Mutating a minibinder against a Homburgvirus protein

The target is a DUF1642 domain-containing protein from Homburgvirus.

Target sequence: MKHKVGDRVELIWYEVIREVIIVEELPKGEYVVEFVHDGERETIHEAGIMETGTITKLASEELVKLPTYMEDWLEFGDRQGYDLVDLFNYYNSNMSKEVEGWILNSETNQYKLAMAWLCGYVVEEEEL

Starting binder: MRRRFRRRPFDRKRFAEEFGKMPEEHREHFKKFKKLLEELEEDIKENEHISAEDKESILKEIKEILKFLKKQ

The predicted pose of the binder on its target:
Amino acid sequence: MKHKVGDRVELIWYEVIREVIIVEELPKGEYVVEFVHDGERETIHEAGIMETGTITKLASEELVKLPTYMEDWLEFGDRQGYDLVDLFNYYNSNMSKEVEGWILNSETNQYKLAMAWLCGYVVEEEEL
Amino acid sequence: MRRRFRRRPFDRKRFAEEFGKMPEEHREHFKKFKKLLEELEEDIKENEHISAEDKESILKEIKEILKFLKKQ
């Protein structure tokens, strides 16, 4: 499958898995990519891009989007070493009422939270 | 920007203890969670962007949680 501008992908770069974003599509299966860790750009052939690498390589339009306070909850859970059921534990005193309310608001939100934890999510972007 | 988590394996013993301490209302929410996980299991199986290795890890965790929840 070809990649498109804006895709986040992984590649092995000098024996290290590096995350990159496609910034330009070139002829003959080449791409200009930007390394997430330092912002440097390189030209890479598609054969060097991992076709599937991690659960974070989902099509960007298919990744869930979350409010900022839910992103904070997920990051807190990651730091605390939570598992999926911890994230849904309304008995947990670390869960704010704002988080609790969002989760209880709908089954769709519950699906979004679980999918974000298991498969990754995109941060809601500013409209500029 | 994508977010990547270091997932802790499901701890059946720890969760069973916590589950037993929960108010009944909260336990009912976790029973409904079973249906959610079954839906996620199917969606993840069909996702073309998740590697077979990652699918195996995620699906194993989901199945362990489902096994526990089905016994409740």

Everything said here about structures and binding comes from computational prediction, not measurement.

Problem: The binder's loop residue Phe10 rests on target Val85, its second-helix Leu40 meets target Tyr111 and Met115, and its Glu48 has no steady partner. Does mutating phenylalanine 10 to methionine, leucine 40 to tyrosine and glutamate 48 to alanine improve predicted affinity?

Solution: No, predicted affinity drops sharply, and the starting design remains the incumbent. The mutant cannot be placed reliably. Tyrosine may crowd position 40, but no single mutation can be blamed.

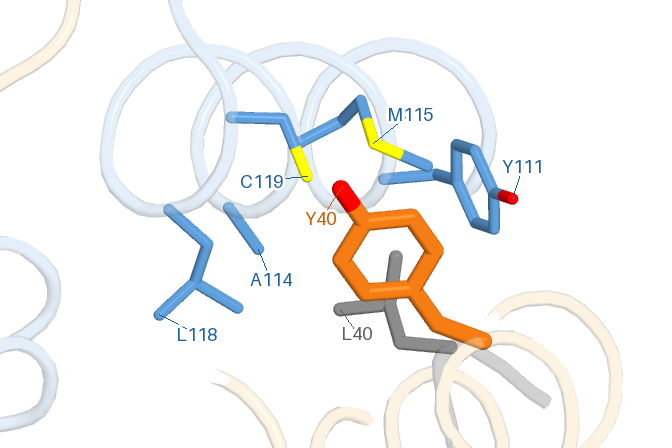
Leucine 40 to tyrosine, overlaid on the earlier pose near target Tyr111 and Met115, with the old side chain gray, the new orange and target residues blue. In every panel, a dashed line is a polar contact in that particular model; only those that persist from model to model count as bonds in the text.

Problem: In the binder's loops, Phe5 lies against target Leu74, Asp78, Trp117 and Tyr121, while His49 grazes target Thr52, Thr54 and Lys57. With phenylalanine 5 to leucine and histidine 49 to phenylalanine, does the modelled binder hold on as well?

Solution: Yes, about as well, so the incumbent stays. The pose shifts, bringing Leu5 to target Ile55 and Phe49 to target Glu62. A new salt bridge from binder Arg8 to target Asp78 may offset the lost packing.

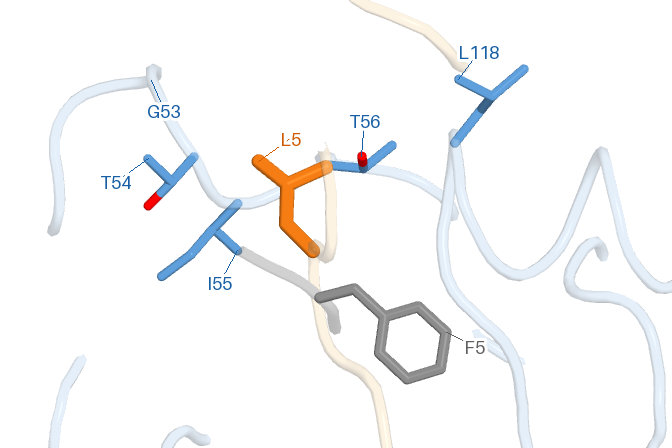
Phenylalanine 5 to leucine near target Thr54, Ile55 and Leu118.

Problem: On the binder's second helix, His26 touches target Tyr90 and Tyr91, hydrogen-bonding to the latter's backbone; Glu46 has no steady partner. Describe the predicted binding after mutating histidine 26 to glutamine and glutamate 46 to lysine.

Solution: The mutant is predicted to bind more tightly and becomes the incumbent. In a shifted pose, Gln26 keeps both tyrosine contacts and bonds to the backbone of target Phe88 and Tyr90. Its flexible amide may suit this spot, although Lys46, still unpartnered, could contribute through charge.

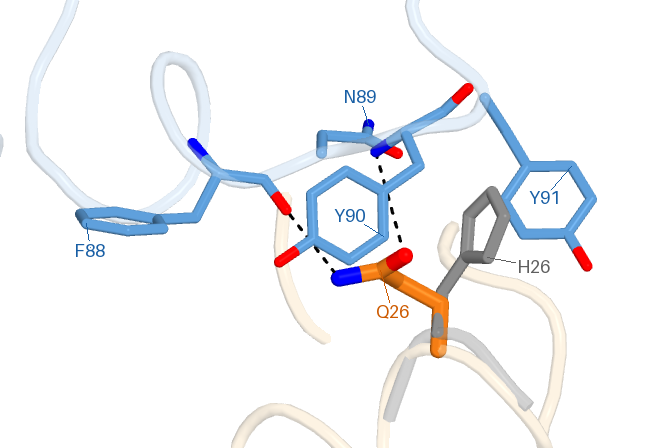
Histidine 26 to glutamine beside target Phe88, Tyr90 and Tyr91.

Problem: Binder Leu40 now contacts target Tyr111, Ala114 and Met115. Does leucine 40 to valine improve computed affinity?

Solution: Yes, computed affinity improves, and this mutant takes over. Val40 keeps only Tyr111 and Met115, perhaps letting the helices settle together more comfortably. As the pose shifts, binder Asp11 gains a backbone hydrogen bond, and binder Arg14 a salt bridge, to target Asp83.

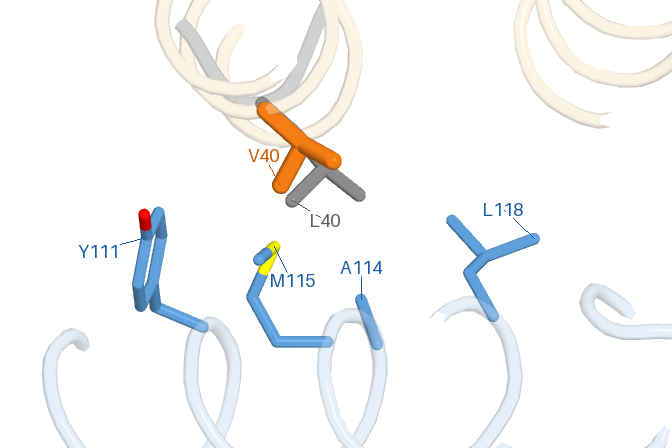
Leucine 40 to valine facing target Tyr111, Ala114 and Met115.

Problem: In the binder's opening loop, Arg2 touches target Leu63 and Arg8 pairs with target Asp78; first-helix Glu18 sits near the like-charged target Asp86. Is the predicted hold preserved with arginine 2 to glutamate, arginine 8 to serine and glutamate 18 to histidine?

Solution: No, the predicted hold is far weaker, and the mutant is dropped. Glu2 moves to target Ser60 and Val122, Ser8 keeps only target Gly81, and His18 makes little contact. Removing two positive charges probably suits this acidic target poorly.

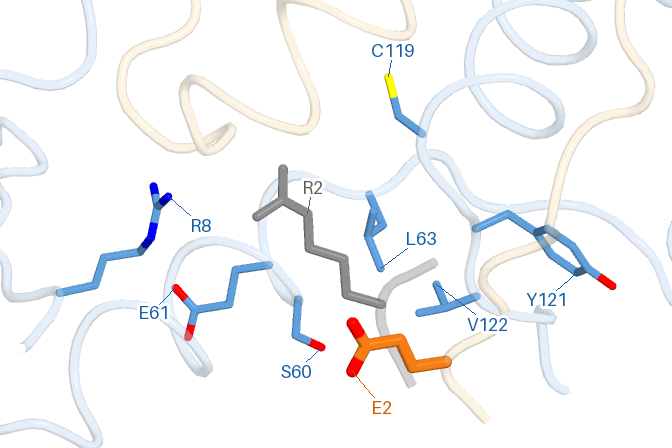
Arginine 2 to glutamate near target Ser60, Leu63 and Val122.

Problem: The binder's loop residue Met22 brushes target Asn89, and its third-helix Glu61 skims target Leu84, Trp117 and Leu118. Describe the modelled binding with methionine 22 to threonine and glutamate 61 to leucine.

Solution: Modelled binding is much weaker, so the incumbent stands. No trustworthy pose emerges, which the loss of such faint contacts does not explain.

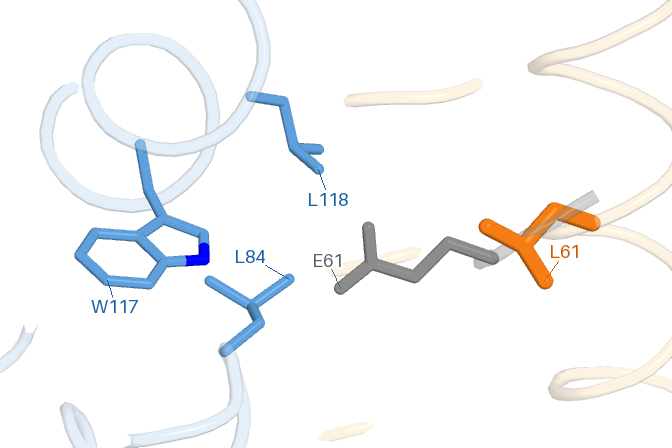
Glutamate 61 to leucine, overlaid on the earlier pose near target Leu84, Trp117 and Leu118.

Problem: In the binder's opening loop, Arg4 is unpartnered, Arg7 packs against target Leu118 and bonds to its backbone, and Asp11 bonds to target Asp83. Do arginine 4 to lysine, arginine 7 to lysine and aspartate 11 to leucine raise predicted affinity?

Solution: No, predicted affinity falls, and none is kept. Lys4 grazes target Tyr121, while Lys7 and Leu11 lose steady contact. Charge alone apparently cannot replace arginine's hydrogen bonding, though Leu11 could equally be responsible.

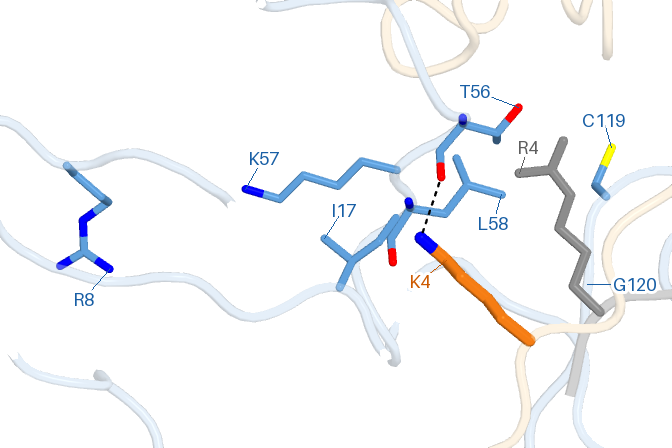
Arginine 4 to lysine near target Leu58, Cys119 and Gly120.

Problem: The binder's second-helix His29 leans on target Tyr90. Does the histidine 29 to leucine mutant hold on as well in the model?

Solution: No, it is predicted to hold on less well and is discarded. Leu29 still reaches Tyr90, but hydrogen bonds from binder Glu25 and Gln26 to target Tyr91 and Tyr90, respectively, disappear. A polar ring may better support this neighborhood.

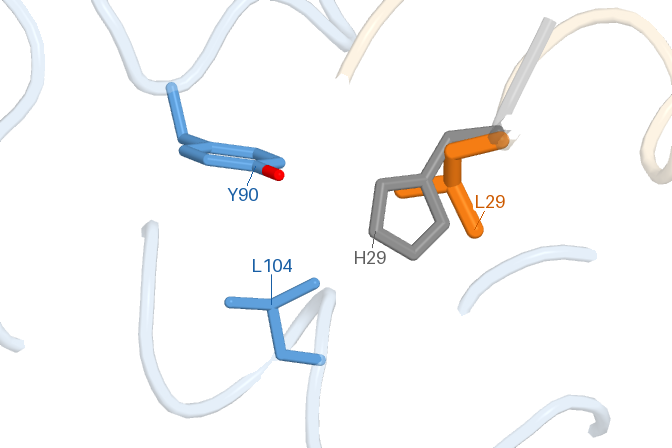
Histidine 29 to leucine beside target Tyr90 and Leu104.

Problem: Binder Met1 lightly touches target Tyr121, Val122 and Val123, and loop residue Glu48 remains unpartnered. Describe the expected binding with methionine 1 to serine and glutamate 48 to lysine.

Solution: The mutant is expected to bind much as the incumbent does, and is not adopted. Ser1 forms a backbone-to-backbone hydrogen bond with target Val123, and Lys48 finds no partner. Both positions seem peripheral.

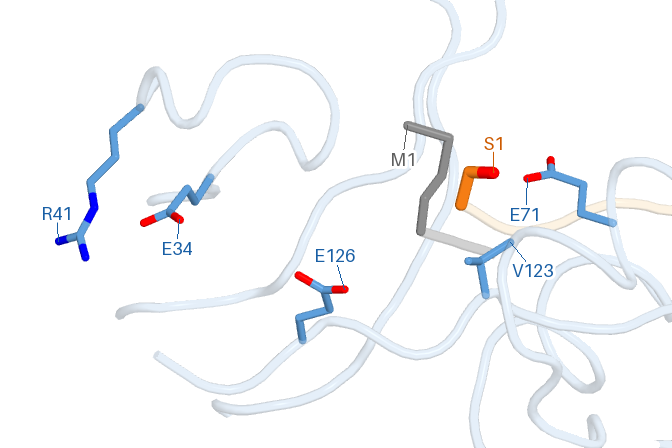
Methionine 1 to serine near target Glu71 and Val123.

Problem: The binder's Pro23, just before the second helix, rests on target Tyr91; its Glu24 is unpartnered, and its third-helix Ile65 meets target Leu84 and Val85. Do proline 23 to serine, glutamate 24 to proline and isoleucine 65 to phenylalanine improve modelled affinity?

Solution: No, modelled affinity drops steeply, leaving the incumbent in place. Ser23 and Pro24 make no steady contact, while Phe65 keeps both partners. The relocated proline or the bulkier ring may force the accompanying shift in pose.

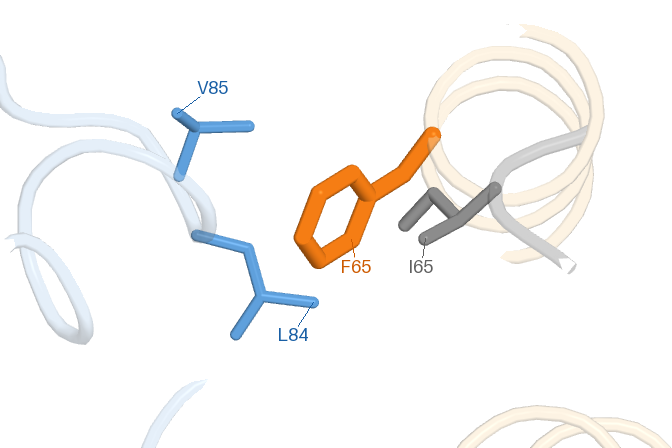
Isoleucine 65 to phenylalanine against target Leu84 and Val85.

Problem: The binder's second-helix Glu39 has no lasting target contact. Is the predicted grip as good with glutamate 39 to phenylalanine?

Solution: No, the predicted grip weakens, and the glutamate stays. Phe39 reaches target Tyr111, but the pose shifts, so the ring may disturb a fit that already works.

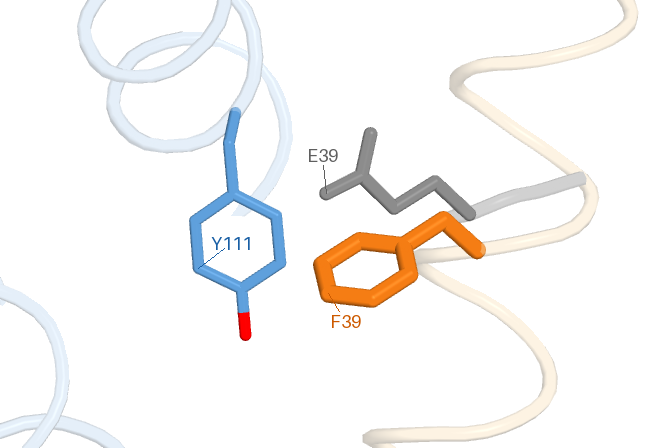
Glutamate 39 to phenylalanine beside target Tyr111.

Problem: Binder Phe5 occupies its site around target Trp117, second-helix Ile44 meets target Met115 and Cys119, and Glu61 skims the target. Describe the computed binding with phenylalanine 5 to leucine, isoleucine 44 to valine and glutamate 61 to aspartate.

Solution: Computed binding is about unchanged, and the incumbent stays. Leu5 retains target Asp78 and Trp117, Val44 only grazes its partners, and Asp61 loses touch. These positions appear to tolerate modest trimming.

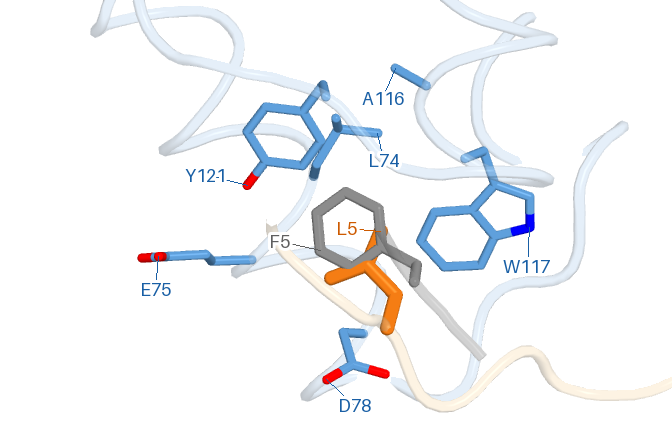
Phenylalanine 5 to leucine near target Asp78, Trp117 and Tyr121.

Problem: The binder's loop Arg3 pairs with target Glu71 and bonds to target Tyr121, its first-helix Arg14 bridges target Asp83 and Asp86, and its third-helix Ile58 touches target Leu118. Do arginine 3 to asparagine, arginine 14 to asparagine and isoleucine 58 to histidine improve predicted affinity?

Solution: No, predicted affinity plunges, and the mutant is set aside. His58 bonds to the Leu118 backbone, but the short, neutral asparagines cannot replace the salt bridges, a likely source of the loss.

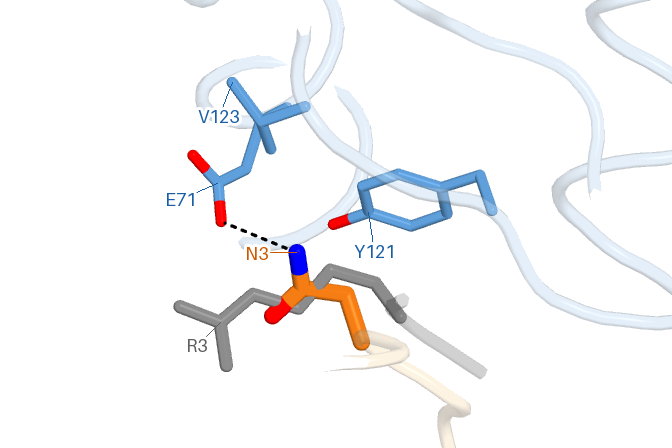
Arginine 3 to asparagine near target Glu71 and Tyr121.

Problem: Binder Arg7 holds target Leu118, second-helix Phe33 lies on target Leu84 and Phe88, and His49 brushes target Leu58. Does the modelled hold survive arginine 7 to tyrosine, phenylalanine 33 to alanine and histidine 49 to glutamate?

Solution: No, the modelled hold is far poorer, and the incumbent remains. No dependable pose is found. Alanine may leave a hydrophobic gap, though the other mutations could also matter.

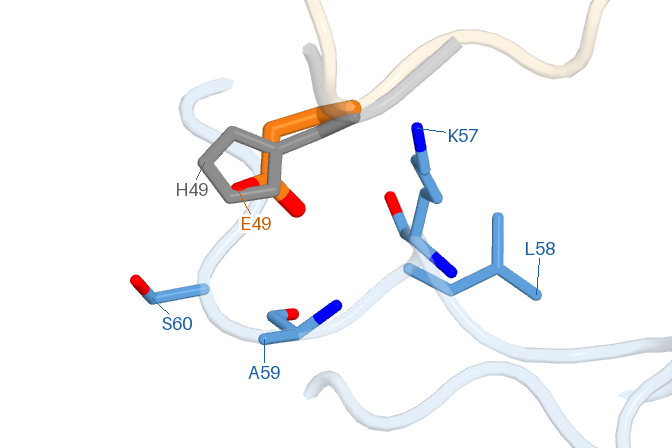
Histidine 49 to glutamate, overlaid on the earlier pose near target Lys57, Leu58 and Ser60.

Problem: Binder Asp11 bonds through its backbone to target Asp83, and binder Glu18 lies near target Asp86. Describe the predicted binding with aspartate 11 to histidine and glutamate 18 to arginine.

Solution: Predicted binding is weaker, so neither is kept. Arg18 forms salt bridges with both target aspartates, yet His11 loses the backbone bond. That bond may matter more than extra charge where binder Arg14 already serves.

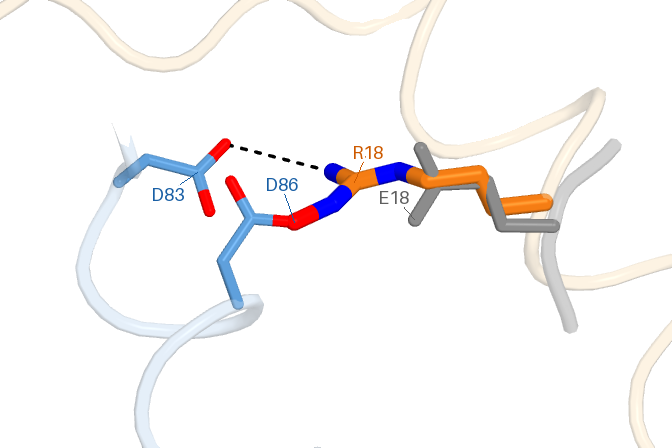
Glutamate 18 to arginine facing target Asp83 and Asp86.

Problem: Binder Arg14 pairs with those same aspartates. Does arginine 14 to tyrosine improve expected affinity?

Solution: No, expected affinity declines, and the arginine stays. Tyr14 touches and hydrogen-bonds to target Asp86, but the pose shifts and binder Asp11 loses its bond. A neutral ring probably cannot satisfy two neighboring negative charges.

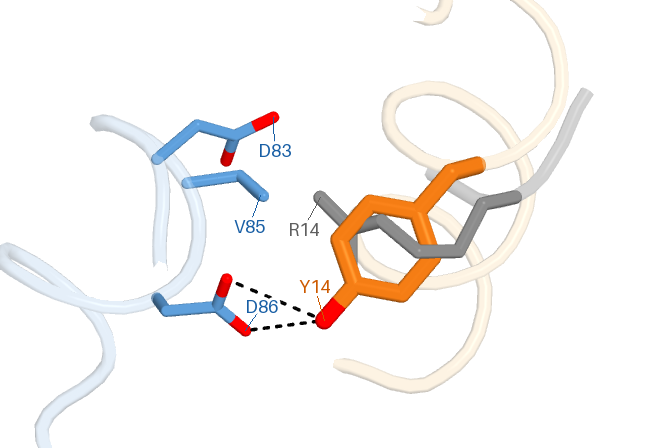
Arginine 14 to tyrosine near target Asp83, Val85 and Asp86.

Problem: On the binder's second helix, Phe30 covers target Val85 and Phe88, and Phe33 meets target Leu84 and Phe88; loop residue Asn47 is unpartnered. With phenylalanine 30 to tyrosine, phenylalanine 33 to leucine and asparagine 47 to valine, is the predicted hold as good?

Solution: Yes, it is predicted to be even better, making this the incumbent. Tyr30 keeps its packing and adds hydrogen bonds to the backbone of target Val85 and Asn89. Leu33 retains Phe88, and Val47 brushes target Met115. The new hydroxyl plausibly helps, but its effect is not isolated.

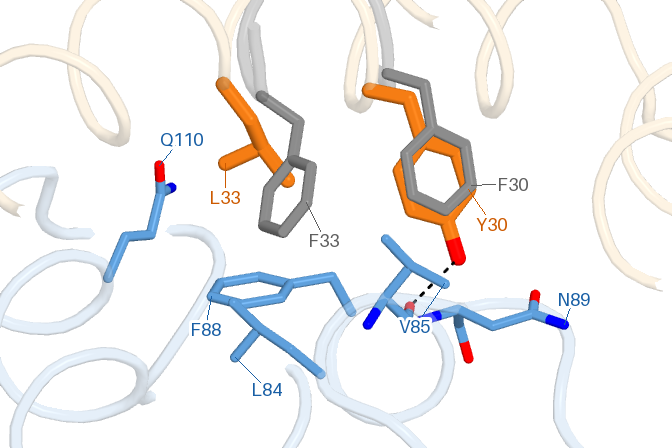
Phenylalanine 30 to tyrosine and phenylalanine 33 to leucine around target Val85, Phe88 and Asn89.

Problem: Binder Gln26 bonds to the backbone of target Phe88 and Tyr90 and touches target Asn89, Tyr90 and Tyr91. Describe the modelled binding with glutamine 26 to isoleucine.

Solution: Modelled binding is about the same, and glutamine stays. Ile26 rests on both tyrosines, while binder His29 picks up a bond to the Phe88 backbone. Glutamine's hydrogen bonds therefore seem replaceable.

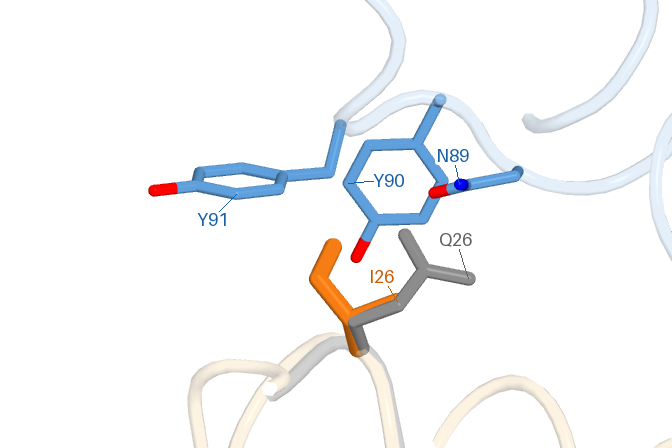
Glutamine 26 to isoleucine beside target Asn89, Tyr90 and Tyr91.

Problem: The binder's loop Arg6 grazes target Asp78, and its Leu33 contacts target Phe88. Do arginine 6 to tyrosine and leucine 33 to valine improve computed affinity?

Solution: No, computed affinity drops, and the incumbent stands. Tyr6 lies on target Asp78 and Trp117, and Val33 still meets Phe88. However, binder His29 and Ile44 lose target Leu104 and Leu118, respectively, suggesting a less snug second helix.

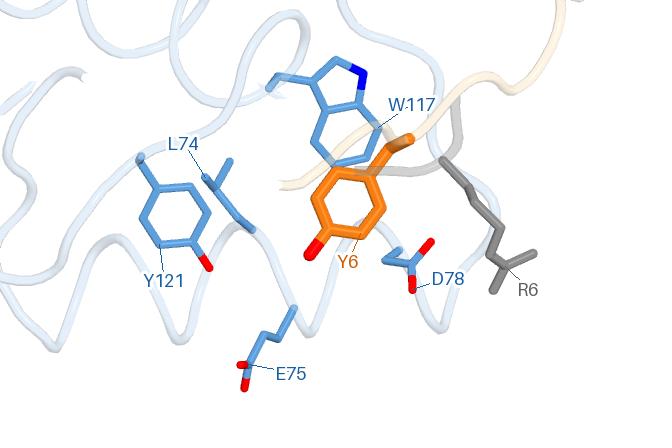
Arginine 6 to tyrosine near target Asp78 and Trp117.

The best design carries Gln26, Tyr30, Leu33, Val40, Lys46 and Val47, and is predicted to bind far better than the starting binder.

Final binder: MRRRFRRRPFDRKRFAEEFGKMPEEQREHYKKLKKLLEEVEEDIKKVEHISAEDKESILKEIKEILKFLKKQ

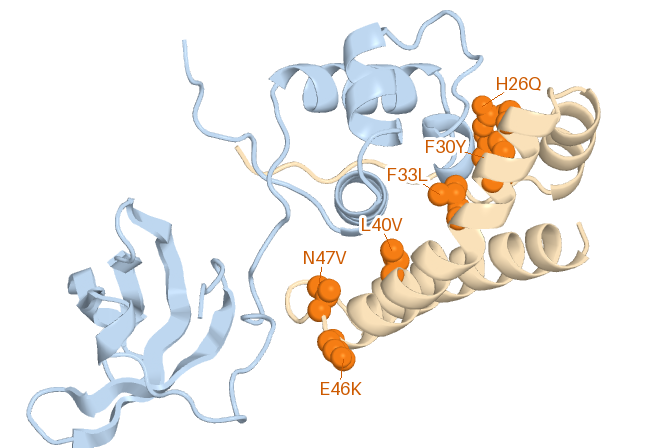
The final complex, with the target pale blue, the binder pale orange and the side chains that differ from the start as orange spheres.

The predictions favor positive charge facing this target's acidic patches: binder Arg14 at target Asp83 and Asp86, and binder Arg3 at target Glu71 and Glu75. They also favor keeping binder Arg7 against target Leu118 and the backbone bond from binder Asp11 to target Asp83.

Along the second helix, the favored design uses histidine at 29 against target Tyr90, tyrosine at 30 to combine packing with backbone hydrogen bonds, leucine at 33 on target Phe88, and a compact valine at 40 against target Tyr111 and Met115. Binder Ile58, Ile62 and Ile65 cover target Leu118, Leu84 and Val85. Position 26 accepts glutamine or isoleucine, and position 5 phenylalanine or leucine.

The predictions discourage tyrosine at binder position 14, leucine at 29 and phenylalanine at 39. Stripping charge from the opening loop, moving Pro23 and shrinking position 33 below leucine also look risky, although each is seen only alongside other mutations.